# Fitting a helical minibinder to the loops of a DUF3795 protein

A site made mostly of loops poses an awkward chemical problem. Greasy side chains sit among exposed backbone groups and charged residues, and a binder must cover the former without leaving the latter short of partners. The target here, a bacterial DUF3795 domain-containing protein, presented such a surface to a 93-residue minibinder. All structures and outcomes below were computed, not measured.

Target sequence: MICEVIKIGMDCPFMSKKGCGYNGGKCYPVIERCKGCERVKVFPAGEFCIACPDPDSKWAGRDCNLATHIVKEKSKEPVKEMNPLKASKRKAAGKH

Starting binder: PSLEEIARRIESASPETAVNIALAGIMQFQGEDYMDEVIDELAKALVRRGVSLRLLRRFSRMMEERMNSKSEIHREQYRDFMAVLDRAMRYLQ

This is the structural model for those sequences.
Amino acid sequence: MICEVIKIGMDCPFMSKKGCGYNGGKCYPVIERCKGCERVKVFPAGEFCIACPDPDSKWAGRDCNLATHIVKEKSKEPVKEMNPLKASKRKAAGKH
Amino acid sequence: PSLEEIARRIESASPETAVNIALAGIMQFQGEDYMDEVIDELAKALVRRGVSLRLLRRFSRMMEERMNSKSEIHREQYRDFMAVLDRAMRYLQ
């Protein structure tokens, strides 16, 4: 549905008849590293990413793999050290 | 947040909120080579939370209606989120 909270006017999967379903209606704004990306849009409350509600999480330990403003020569490489699942889950895929 | 922390948040949330947390998890890990593991863990968390088949089917229909998004990034997110819902429904059967 069309967001009526933070990203006003944007079609968003978290928006419903009951309101925004993400974090009590509180999307996180872009961080400085996002500046220049085509996915950044200006809204009344600030600048937000249209692809995710928490841009900071996409930059943790590496460059954002969706960024359009940087050279992504390694965009196809696996980010193995950024796999939090290996620290707590060994084989989470499948039913077992 | 780590995938383990996201799963804990799913397990302690109301049923509709839990499903939305799973969707946010898909968006956080979009593009990672371990996405199959993310999908499975999120699905298991929804099952452990006790999210009903009826609720999972409702969200699945809603995402199918949204697959016409103009952005491939959003279509990929919705596809992976539907995989979470499908996996959770299979675990309940």

In the starting model, the binder's helix 2 lay across target P13 and F14, and the loop after it reached target K58, R62, N65 and L66. Helices 4 and 5 also met P13, and helix 5 hydrogen-bonded to the backbone of target I50 and A51. This binder was the first lead, and a script chose the edits made to it.

## 1. Q30L, H74N and R90K

With Q30L, H74N and R90K, the complex was predicted to be far looser than with the current lead. Binder Q30 had made backbone hydrogen bonds to target K58 and N65 and rested on L66, while binder H74 had bonded to the backbone of target I50. Binder R90 had no steady partner, making the other two edits likelier culprits, but the variant could not be placed reliably.

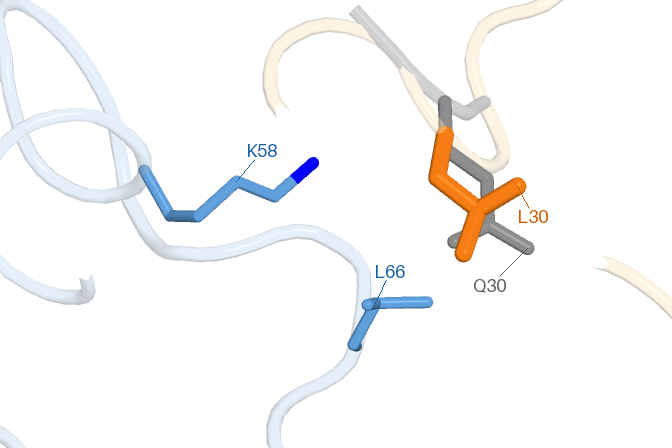
Q30L beside target K58 and L66, with the old side chain gray, the new one orange and target residues blue. Here and below, any dashes link polar atoms that lie close in one sampled model; some don't hold up in repeat predictions, and the text doesn't count them.

## 2. L3S, Y34A and M63I

The predicted affinity of the L3S, Y34A and M63I variant sank far below the current lead's, and no dependable arrangement emerged. Binder Y34, in a loop, had leaned on target M82, while binder M63 only grazed target P13 and binder L3 had no lasting contact. Either the lost aromatic ring or disturbed helix packing could have been responsible.

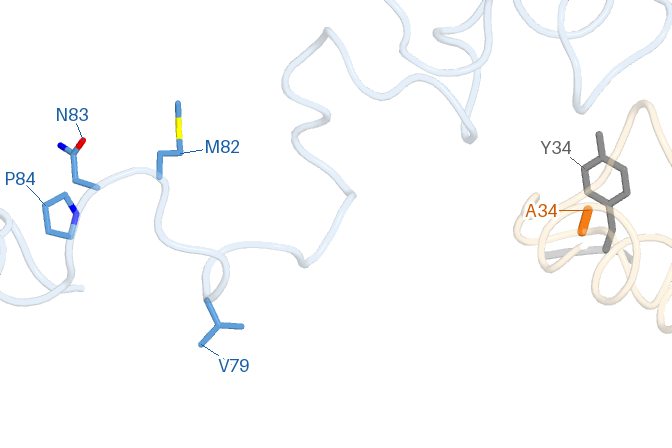
Y34A near target V79, M82, N83 and P84.

## 3. M27V and E37N

The design bearing M27V and E37N was modelled as about as effective a binder as the current lead, which stayed in place. On helix 2, V27 kept methionine's contacts with target F14, C52 and P53 but lost P13 as the binder shifted. N37 gave up a glancing contact with target N83. A smaller hydrophobic residue apparently sufficed at position 27.

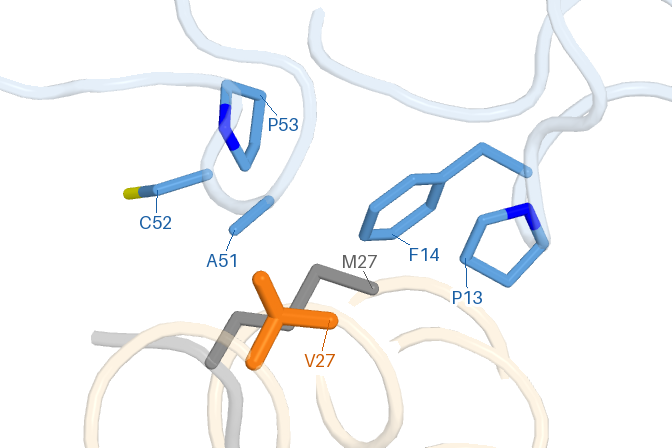
M27V among target P13, F14, C52 and P53.

## 4. A24Y, Y78L and R87A

On this prediction, A24Y, Y78L and R87A would make binding far weaker. The binder's small A24 had nestled against target F14 and Y22, where a tyrosine plausibly lacked room. Binder Y78 had also touched target P13, however, and without a trustworthy model of the complex, the cause stayed uncertain.

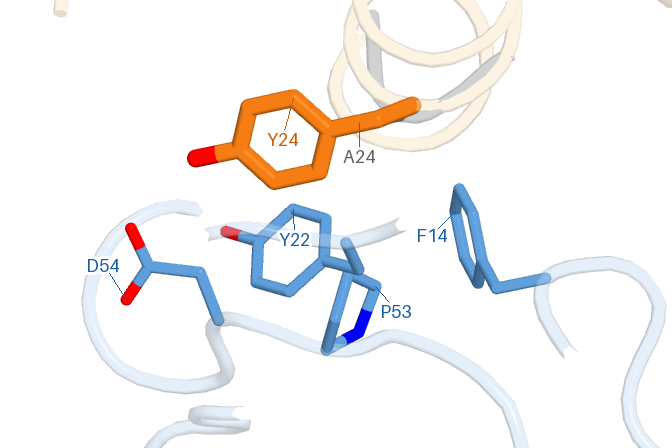
A24Y near target F14 and Y22, with the variant laid onto the earlier design's pose.

## 5. E16D, L23I and R66N

E16D, L23I and R66N were likely neutral for binding and were not kept. The shorter D16 lost a salt bridge to target K18, and N66 lost arginine's packing and hydrogen bond with target P13. I23 still covered target P13 and F14. The binder shifted and its Y78 gained a hydrogen bond to target D11, perhaps offsetting the losses.

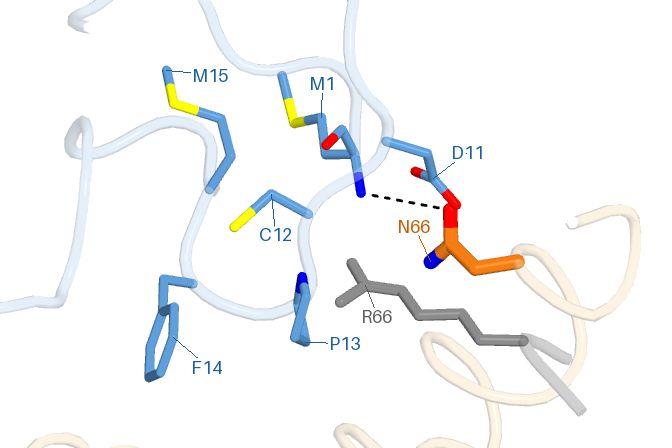
R66N beside target M1, D11 and P13.

## 6. N20Y, Q30F and K70Y

With N20Y, Q30F and K70Y, the binder was predicted to outperform the current lead, and all three edits were carried forward. Y20 kept contact with target F14 and G21. F30 still rested on target L66 and retained the backbone hydrogen bonds to K58 and N65, which needed no polar side chain. Y70 had no steady partner, and binder M27 lost target C52. The rings at 20 and 30 may have buried more nonpolar surface, though neither was tested alone.

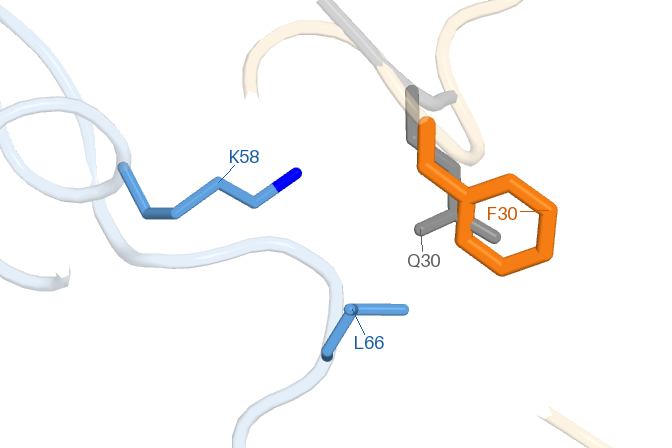
Q30F beside target K58 and L66.

## 7. E4W and S69R

The complex bearing E4W and S69R was likely about as tight as the current lead's, so the lead stood. W4 only brushed target P84, and R69 skimmed target M1 and D11. Binder R66 lost its hydrogen bond to the backbone of target P13. Neither large side chain seemed to find much to grip.

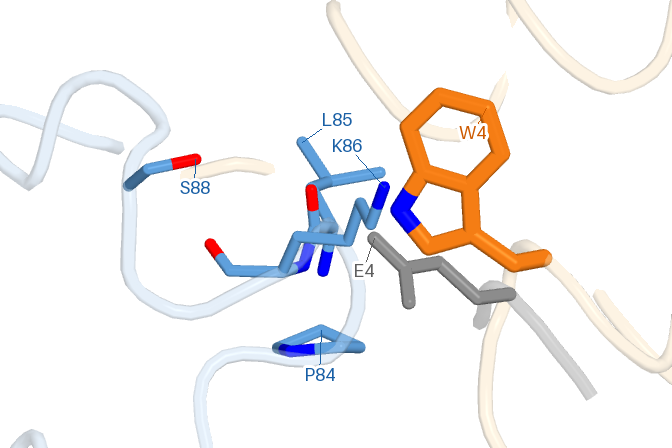
E4W near target P84, L85, K86 and S88.

## 8. Y20D, G31S and E32T

With Y20D, G31S and E32T, computed affinity fell far below the current lead's, leaving no credible docked structure. Aspartate put a charge where a ring had covered target F14, and threonine could not replace binder E32's salt bridge to target R62. Losing glycine may also have strained the binder's loop. Any of these could have contributed.

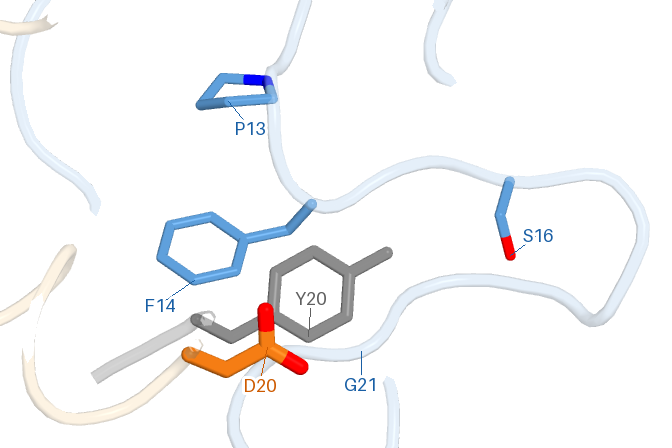
Y20D near target P13, F14, S16 and G21.

## 9. R66N, H74Q and Y78V

The R66N, H74Q and Y78V variant was predicted to be a far stronger binder and became the current lead. N66 gave up arginine's hydrogen bonds to the backbone of target C12, P13 and M15. On helix 5, Q74 bonded to the backbone of target D11 instead of I50 and joined V78 against target P13.

The binder shifted, so smaller residues at 66 and 78 may have let it settle more comfortably. The contacts alone did not explain so large a gain.

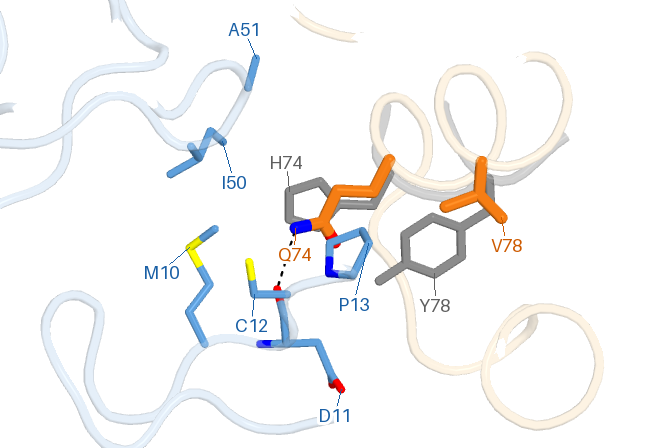
H74Q and Y78V among target D11, P13 and I50.

## 10. E4R and M27W

E4R and M27W were expected to make binding far weaker. Reversing the charge at binder position 4 broke a salt bridge that the current lead made with target K89. W27 added contact with target C52 and a hydrogen bond to the backbone of A51, but the binder moved and its Q74 came off target P13. The bulky ring may have wedged the surfaces out of register.

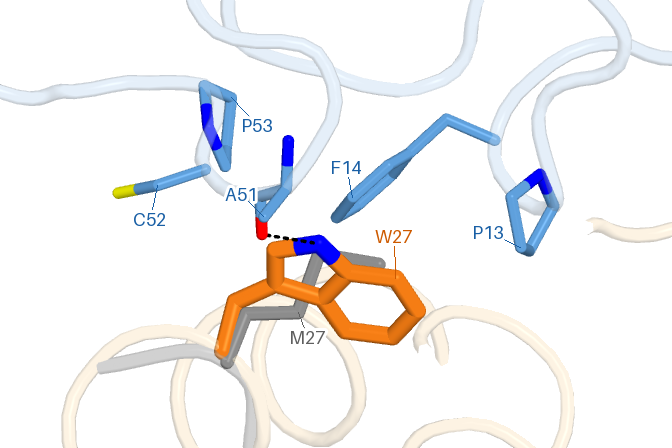
M27W among target P13, F14, A51, C52 and P53, with the old binder laid onto the new pose.

## 11. F29A and Q74H

F29A and Q74H were likely beneficial for binding, and this design became the current lead. The restored histidine hydrogen-bonded to the backbones of both target D11 and I50 while lying against M10 and P13. Its ring, with two nitrogens, seemed suited to bridging these segments.

A29, like the phenylalanine before it, only grazed target K58, though it may have helped indirectly. Binder M27 regained target C52, and binder Y70 settled against target D11.

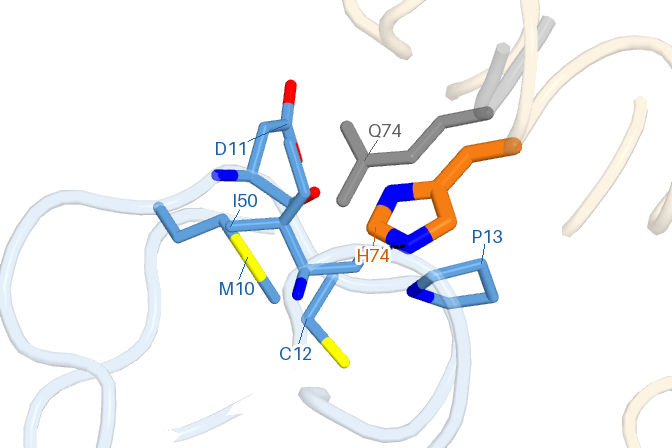
Q74H among target M10, D11, P13 and I50.

## 12. D36I and H74M

With D36I and H74M, the binder performed like the current lead in the prediction and did not replace it. M74 kept target P13 but lost M10 and histidine's hydrogen bonds, while position 36 stayed out of contact. New contacts may have compensated, including binder Y70 on target C12 and binder I73 on target R39.

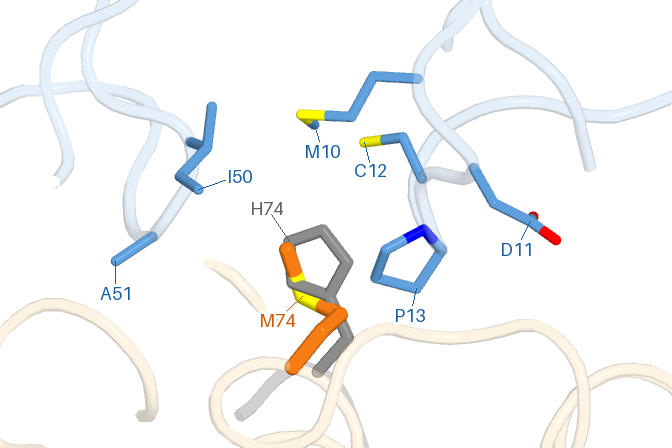
H74M among target M10, D11, P13 and I50.

## 13. E32D, S69N and Y70K

The complex with E32D, S69N and Y70K was likely looser than the current lead's. D32 preserved the links to target R62 and N65, and N69 still engaged target D11, now bonding to its backbone. K70 lost tyrosine's packing against target D11 and P13, making it the most plausible cause. Binder M27 and M63 also lost contacts.

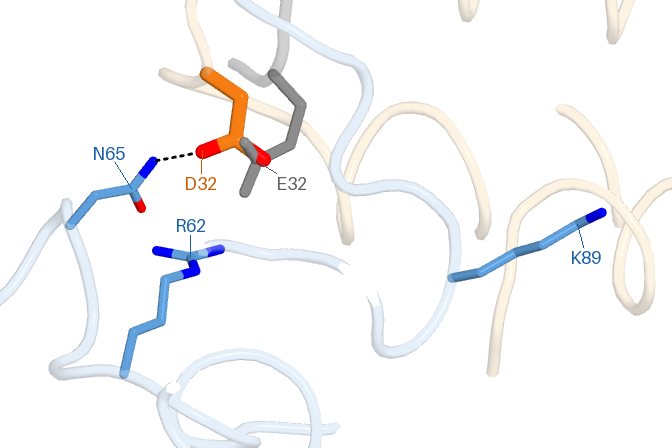
E32D near target R62, N65 and K89.

## 14. T17N, F30L and F81Y

The T17N, F30L and F81Y variant's modelled affinity dropped far below the current lead's, and its placement was unreliable. Of the replaced residues, only F30 had steadily engaged the target, at K58, N65 and L66. As in design 1, leucine may have fitted this spot poorly, although the other edits could have disturbed the binder's fold.

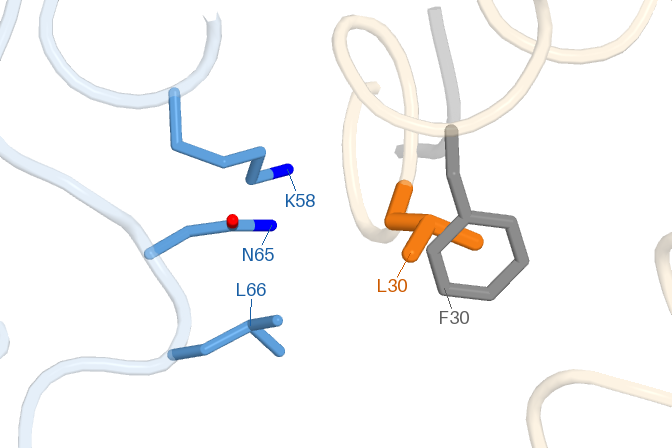
F30L beside target K58, N65 and L66.

## 15. P1H, Y20L and R87N

The design with P1H, Y20L and R87N was computed to be a weaker binder than the current lead. L20 reached target G21 but no longer F14, while H1 and N87 made no lasting contact. The binder shifted, and its M27 and M63 both left target P13. New hydrogen bonds to target D11 apparently did not repay the lost hydrophobic packing.

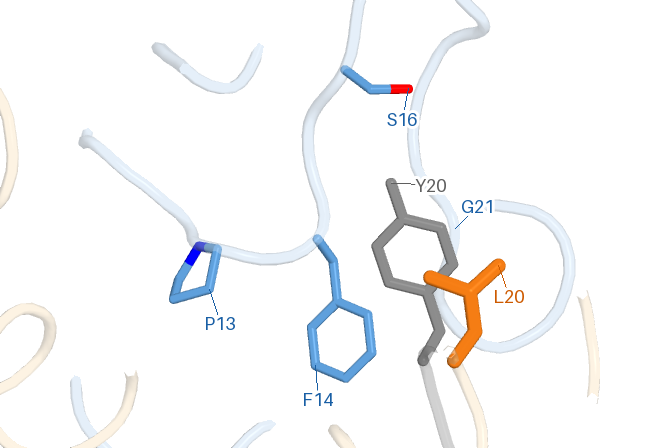
Y20L near target P13, F14, S16 and G21.

## 16. S69H, H74I and R87H

On this prediction, S69H, H74I and R87H would leave binding about the same, and they were not kept. H69 traded a hydrogen bond to target D11 for packing against it. I74 lost histidine's hydrogen bonds but sat against target P13 and A51, and H87 had no steady partner. As in design 12, binder Y70 and I73 gained contacts that may have compensated.

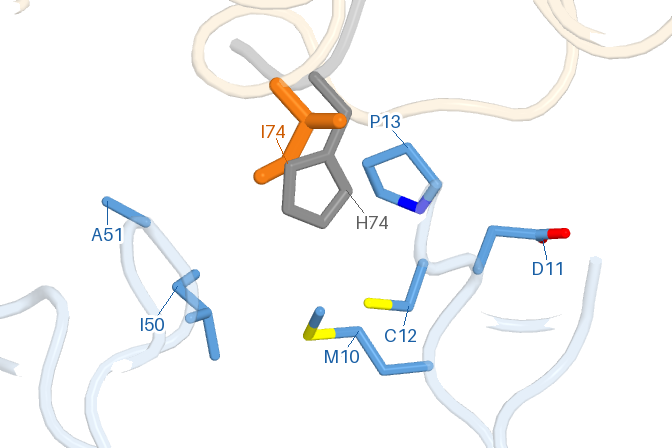
H74I among target D11, P13, I50 and A51.

## What this target wants from a binder

Design 11 was the best overall, with predicted binding far better than the start's. It carried N20Y, F29A, Q30F, R66N, K70Y and Y78V, with position 74 back at histidine.

Final binder: PSLEEIARRIESASPETAVYIALAGIMQAFGEDYMDEVIDELAKALVRRGVSLRLLRRFSRMMEENMNSYSEIHREQVRDFMAVLDRAMRYLQ

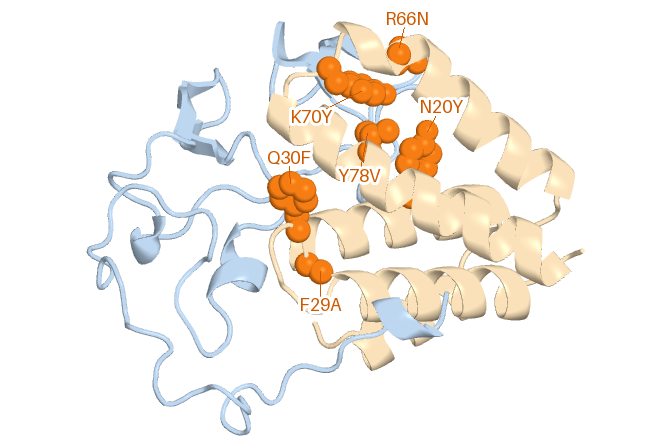
The final complex, with the target pale blue, the binder pale orange and side chains that differ from the start as orange spheres.

The predictions favored snug nonpolar cover over target P13 and F14. On the binder, that meant tyrosine at 20, a small residue at 24, medium hydrophobic residues at 23 and 27, and Y70 and V78 around the target's proline. Around this patch, they favored phenylalanine at binder position 30 against target L66 and an acidic residue at 32 facing target R62. Histidine at 74 bridged the backbones of target D11 and I50, though designs with methionine or isoleucine there fared about as well.

The predictions argued against bulky rings at 24 or 27, leucine at 30, removing the rings at 20 or 70, and a positive charge at 4 opposite target K89. Because every design combined edits, each of these preferences remained an inference.